The starting design was an 87-residue helical minibinder that could not be placed with confidence on its target, an anti-anti-sigma factor from Streptomycetaceae.

Target sequence: MTINKDVPATGTTGGIAVVDPAGELDVENLEPLRERLLQAAKSGPVVVLDASRITFGDSSFLRVLLEASHLTELRIAAPQPAIERLLSLVGMNMAMAVYPTLEEATALDAGKR

Starting binder: MSIEEEILKKMEEKLREAGYSEEEIEKFVKEGDLLMYVILILMYRKGLLSKEEALATAKELADNKKGEKRRKAAAKLVKILAEELKQ

Here is the predicted structure of the unmutated complex.
Amino acid sequence: MTINKDVPATGTTGGIAVVDPAGELDVENLEPLRERLLQAAKSGPVVVLDASRITFGDSSFLRVLLEASHLTELRIAAPQPAIERLLSLVGMNMAMAVYPTLEEATALDAGKR
Amino acid sequence: MSIEEEILKKMEEKLREAGYSEEEIEKFVKEGDLLMYVILILMYRKGLLSKEEALATAKELADNKKGEKRRKAAAKLVKILAEELKQ
Repeated sequence: MTINKDVPATGTTGGIAVVDPAGELDVENLEPLRERLLQAAKSGPVVVLDASRITFGDSSFLRVLLEASHLTELRIAAPQPAIERLLSLVGMNMAMAVYPTLEEATALDAGKR
Repeated sequence: MSIEEEILKKMEEKLREAGYSEEEIEKFVKEGDLLMYVILILMYRKGLLSKEEALATAKELADNKKGEKRRKAAAKLVKILAEELKQ
């Protein structure tokens, strides 16, 4: 509770929290990602998942994304083709914003315009 | 409570009525991806997926599961989804 001003406690880019997992995300290693997303959701209204280094995800991964999307505005940045296809197959690309680059996910909405 | 959570609870109850234990139902949630099928039902109800698309997606996801145990659990969920889409 020693945050000095209105500087966000978890901010990495102007008050938008970025979570950047890597590798395969499955039931055996999802809990750290889930914790990071829930913590990021507490720090502000927008969380960006940098998906550029995610190489595998299944329904456990999608479940975590859904859970996070109910707590905050979750944006997906730079998903690899397999992840983008998975999101599209289940219609989740209609439920959350997907951006081709991390820069687009963090710049447009942070500018308030 | 969210709409998807209500659908999830209804599907869990259907599994209980079919005789599955609470332990087995937890495995359907984790290994059989029960939430995935809840999402498909939700998207179908919203008009974002057709019945044929939801069933095809459910079968593809089930076929791509690694391991016989996971595929068996997913196959039962495909049957439950098909019943929900029959109307």

All structures and binding outcomes here were computed, not measured. Each variant was made from, and compared with, the best design so far, called the template.

## Variant 1: I39M

Binder I39, in helix 3, had no reliably modelled contacts. The binder bearing I39M was predicted to engage the target less tightly than the template. Its placement was also uncertain, leaving the loss unexplained.

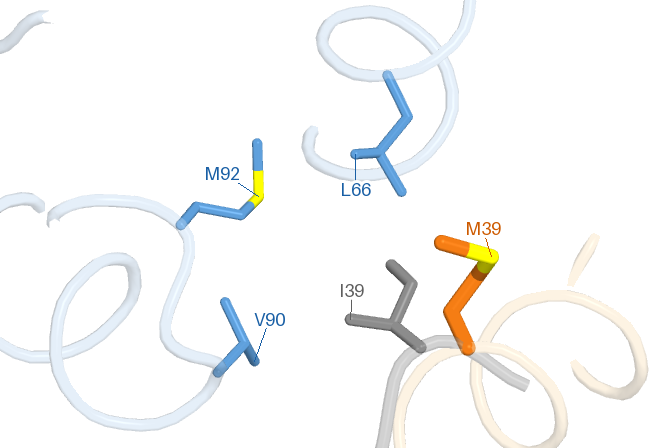
I39M near target L66, V90 and M92, with the old side chain gray, the new one orange and target residues blue. Only one of the repeated predictions is pictured each time, with dashes for its possible hydrogen bonds; the text counts only contacts that most of the models share.

## Variant 2: A54V+T57S

Neither helix 4 residue had a known partner. These swaps raised predicted affinity greatly, and the variant became the template. A defined pose emerged, with binder S57 resting against target L89 and hydrogen-bonding to its backbone, while V54 made no consistent contact. The smaller serine may have let the helix approach closely, though neither swap was tested alone.

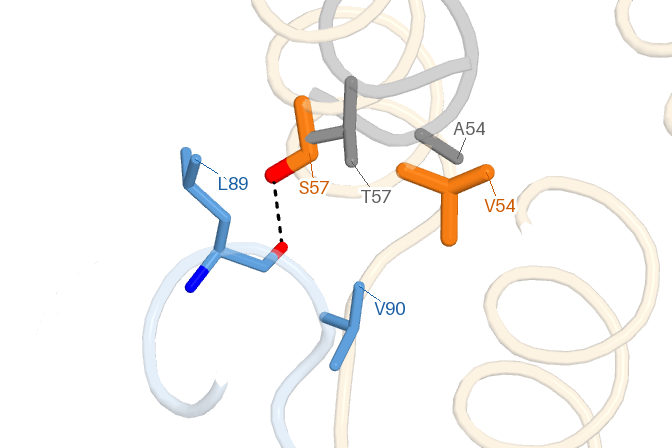
A54V+T57S with target L89 and V90.

## Variant 3: L42A+E60P

Binder L42, in helix 3, grazed target L66, and E60, in helix 4, lay against target L89. The variant was a far weaker predicted hit than the template. It had no reliable pose, plausibly because proline disrupted helix 4, although L42A may have contributed.

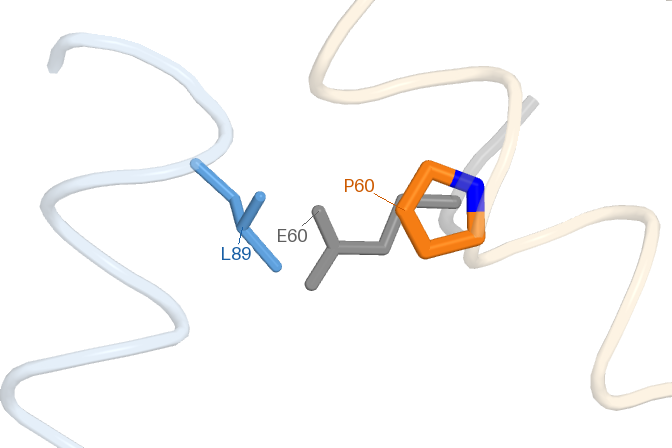
E60P beside target L89, with the variant overlaid on the earlier pose.

## Variant 4: E5H+L49V

Binder E5, in helix 1, had no steady partner, while loop residue L49 covered target V90 and G91. Modelling E5H+L49V suggested poorer binding. H5 only brushed target R63, and V49 target G91, although binder I39 gained target M92. Either swap could have caused the decline.

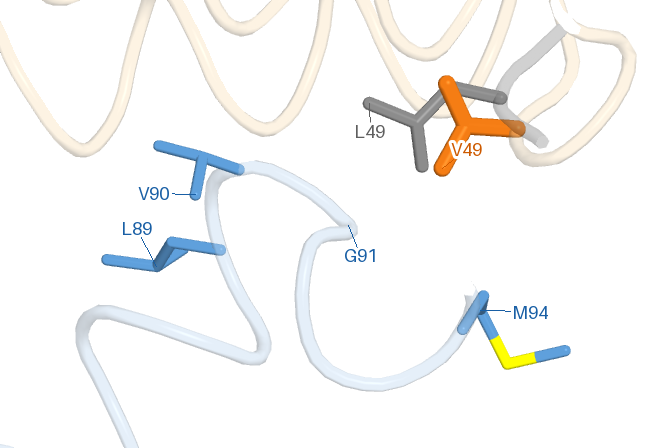
L49V with target L89, V90, G91 and M94.

## Variant 5: I39V

Binder I39 now nestled among target S59, L62, L66 and V90. For the I39V variant, the predicted strength of binding shrank. Valine merely skimmed target R63 and V90; binder M36 gained target D58, and binder L35 lost target S59. One carbon shorter, valine probably filled this largely nonpolar patch less well.

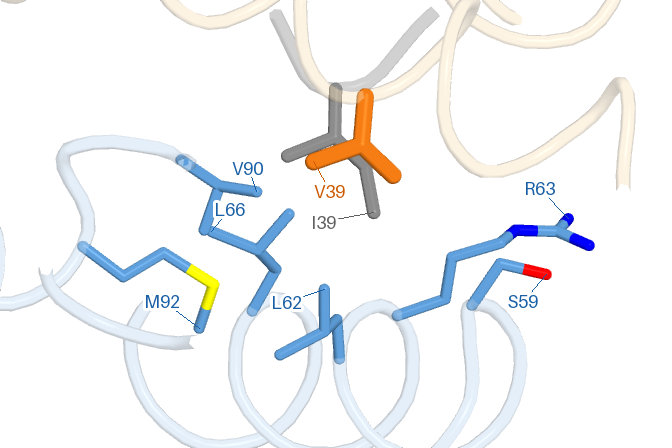
I39V among target S59, L62, R63, L66 and V90.

## Variant 6: E5I+L49E

Binder E5 still lacked a partner, and L49 still lay on target V90 and G91. With E5I+L49E in the binder, predicted affinity fell sharply. I5 made no lasting contact and E49 scarcely reached target G91. Binder M36 lost target L86, though binder E4 gained a hydrogen bond to target H70. A carboxylate may have suited the nonpolar surface poorly, but its effect was not isolated.

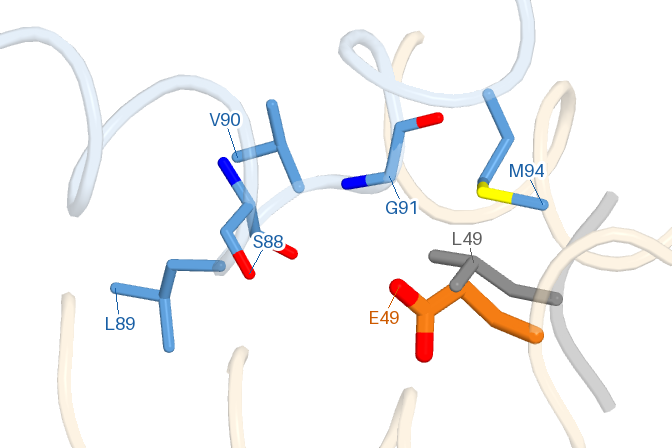
L49E with target S88, L89, V90 and G91.

## Variant 7: E4V+M43Y

Binder E4, in helix 1, brushed target L66 and H70; M43, in helix 3, pressed against target G91 and M92. The binder bearing both swaps was predicted to engage far less tightly. V4 lost contact, and Y43 only grazed target V90, M92 and A95.

The pose moved, creating salt bridges from binder K65 and K66 to target D58 and E24 but sacrificing packing against target S59, L62 and M94. The rigid tyrosine ring may not have fitted where flexible methionine did, though E4V could share the blame.

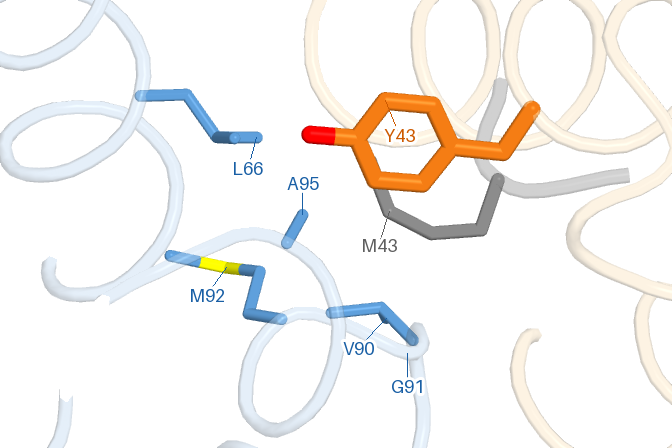
M43Y with target V90, G91, M92 and A95.

## Variant 8: L49Y+L61K

Binder L49 contacted target V90 and G91, and L61, in helix 4, leaned on target L89. The swaps lowered predicted affinity greatly. No dependable pose remained. Putting a charge into a leucine-to-leucine contact was a plausible cause, as was the added bulk in the loop.

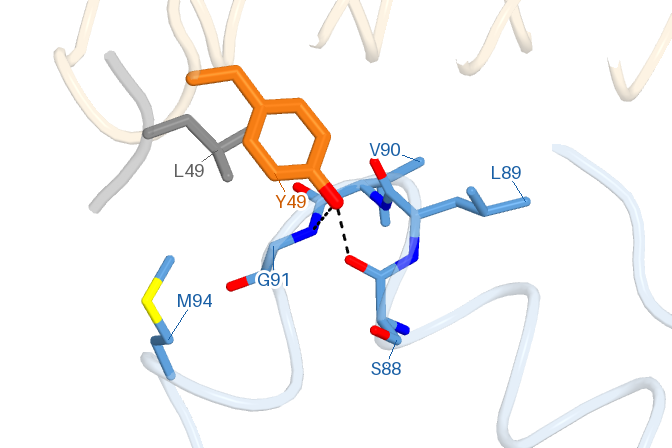
L49Y near target L89, V90, G91 and M94.

## Variant 9: M36Q

Binder M36, in helix 3, spanned target S59, L62 and L86. The binder with M36Q was a much weaker predicted hit. Glutamine kept only target S59. Similar in length to methionine but polar at its tip, it probably made a poor partner for the two leucines.

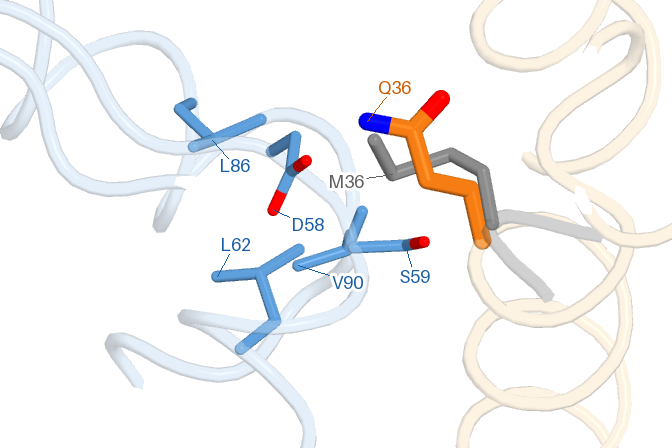
M36Q with target S59, L62 and L86.

## Variant 10: E12I

Binder E12, in helix 1, had no stable contact with the target. Modelling E12I suggested better binding, and the swap joined the template. Isoleucine had no stable contact either, so direct packing did not explain the gain; an effect on the binder's own fold was possible.

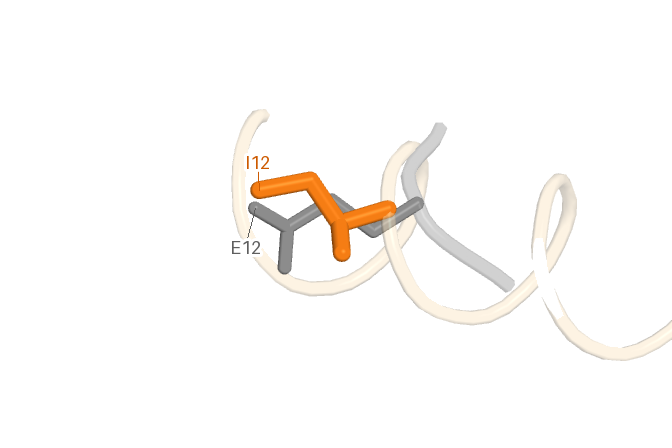
E12I, with no target residue near enough to draw.

## Variant 11: L35T+M43A

In the new template's helix 3, L35 lay against target S59 and R63, and M43 against target L66 and M92. For this variant, the predicted strength of binding shrank greatly. T35 lost contact and A43 hardly reached target V90. The binder shifted, its M36 trading target L86 for R63 and V90, and its I39 leaving target L62. Trimming two large nonpolar side chains probably left the helix poorly supported.

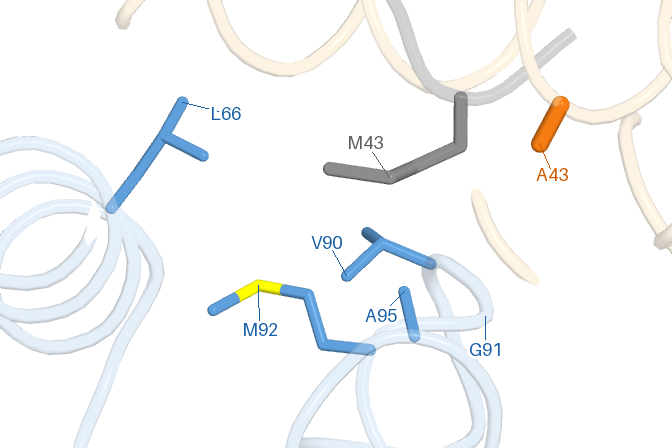
M43A with target L66, V90 and M92.

## Variant 12: D33W+L61Y

Binder D33, in helix 3, hydrogen-bonded to target S59, while L61 met target L89. With both aromatics in the binder, predicted affinity fell steeply. The variant could not be placed reliably. A lost hydrogen bond, crowding by the rings, or both may have been responsible.

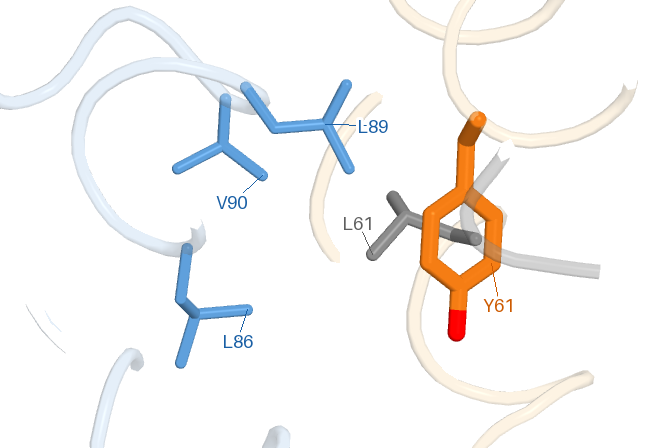
L61Y near target L86, L89 and V90.

## Variant 13: L61F

Binder L61, the partner of target L89, was next changed alone. The binder bearing L61F was predicted to engage much less tightly. Phenylalanine still touched target L89, but binder E5 lost a salt bridge to target R63 and binder M36 lost target L86. The larger ring probably disturbed the seating of the wider interface.

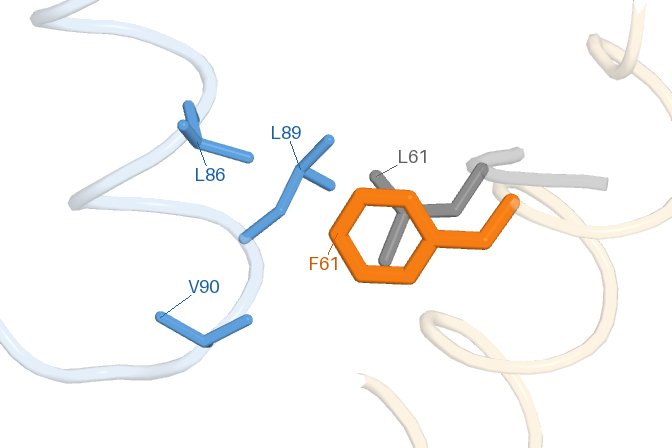
L61F with target L86, L89 and V90.

## Variant 14: I39L+S57F

Binder I39 contacted target S59, L62 and L66, and S57 held target L89 through packing and a backbone hydrogen bond. These swaps lowered predicted affinity severely. No clear pose survived. Phenylalanine lacks serine's hydroxyl and may have been too bulky, though leucine's different branching could also have mattered.

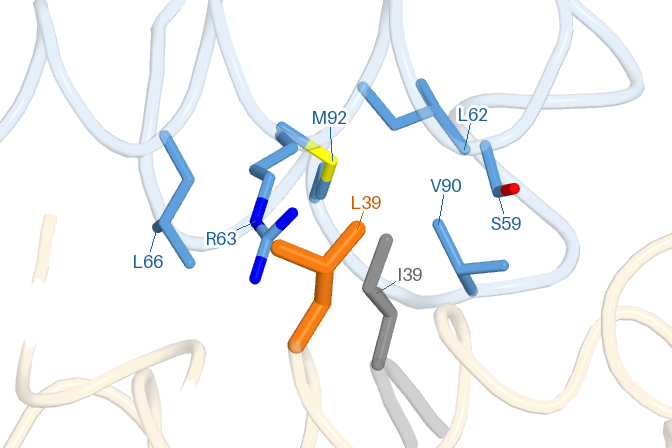
I39L near target S59, L62, L66 and V90.

## Variant 15: V29I+L49K

Binder V29, in helix 2, had no regular partner, and L49 sat on target V90 and G91. The variant was a stronger predicted hit and became the template. I29 only brushed target R63, and K49 target S88 and L89, but the pose changed. Binder K30 gained a backbone hydrogen bond to target R63, and binder E31 settled against target V27, near the like-charged target D58.

Meanwhile, binder E5, L35 and M36 lost target R63, S59 and L86, respectively. Bringing helix 2 into the interface may have outweighed those losses, though neither swap could be credited alone. Leucine's packing at position 49 was apparently dispensable.

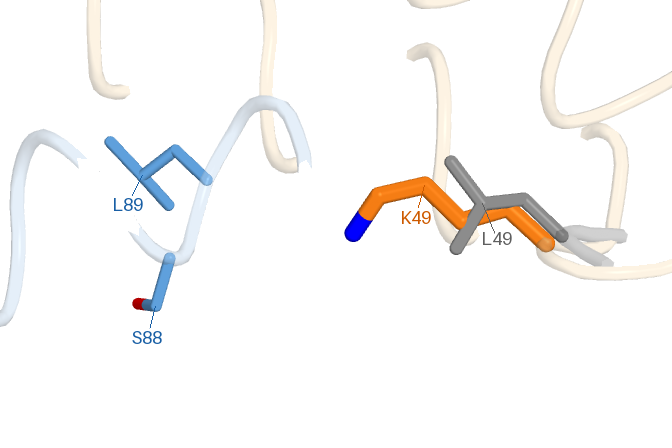
L49K with target S88 and L89, the earlier binder overlaid on the variant's pose.

## Variant 16: K30R+E31Q

Binder K30 bonded through its backbone to target R63; E31 touched target V27, lay near target D58 and shared a backbone hydrogen bond with target S60. Modelling K30R+E31Q suggested essentially unchanged binding, so the template stayed. The packing and both bonds persisted, probably because backbone bonds depend little on the side chain. Removing the like-charge pairing brought no evident benefit.

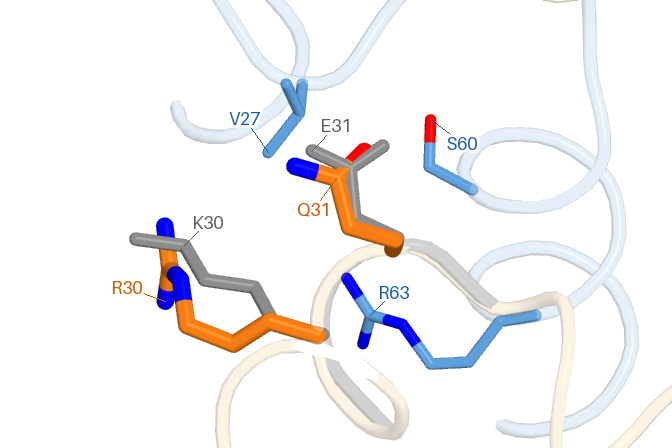
K30R+E31Q with target V27, S60 and R63.

## The final design and what the target wants

The best design was variant 15, carrying E12I+V29I+L49K+A54V+T57S. It was predicted to bind far better than the start, with a confidently modelled interface.

Final binder: MSIEEEILKKMIEKLREAGYSEEEIEKFIKEGDLLMYVILILMYRKGLKSKEEVLASAKELADNKKGEKRRKAAAKLVKILAEELKQ

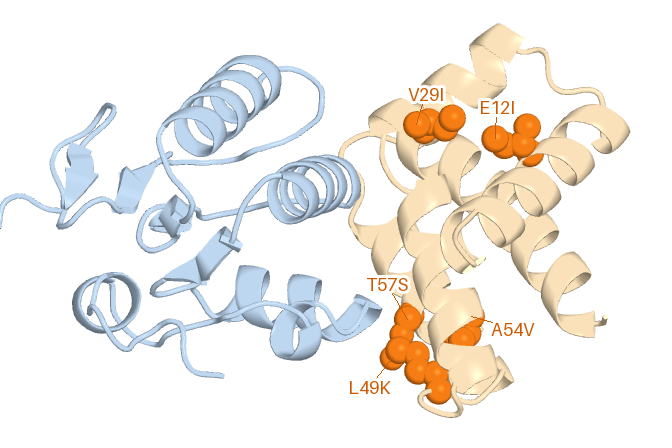
The final complex, with the target pale blue, the binder pale orange and side chains changed from the start as orange spheres.

The predictions favored a nonpolar face on binder helix 3: L35 against target R63, M36 across target S59, L62 and V90, and I39, L40 and M43 around target V90. Single swaps supported methionine at 36 and isoleucine at 39. On helix 4, they favored a small serine at 57 and leucine at 61 against target L89, alongside E60, which also formed a salt bridge with target R85.

Polar contacts surrounded this core. The backbones of binder K30 and E31 bonded to target R63 and S60, binder D33 to target S59, and binder N64 to the backbone of target G57. Positive binder side chains met target acids: K65 with D58, K66 with E24, and R70 with D26 and E28. Those salt bridges were modelled, but the positions were never varied.

The predictions argued against a polar residue at binder position 36, a shorter one at 39 and an aromatic at 61. With less certainty, since the swaps came in pairs, they also disfavored proline in helix 4, bulk at 57, tyrosine or alanine at 43, and an acid at 49.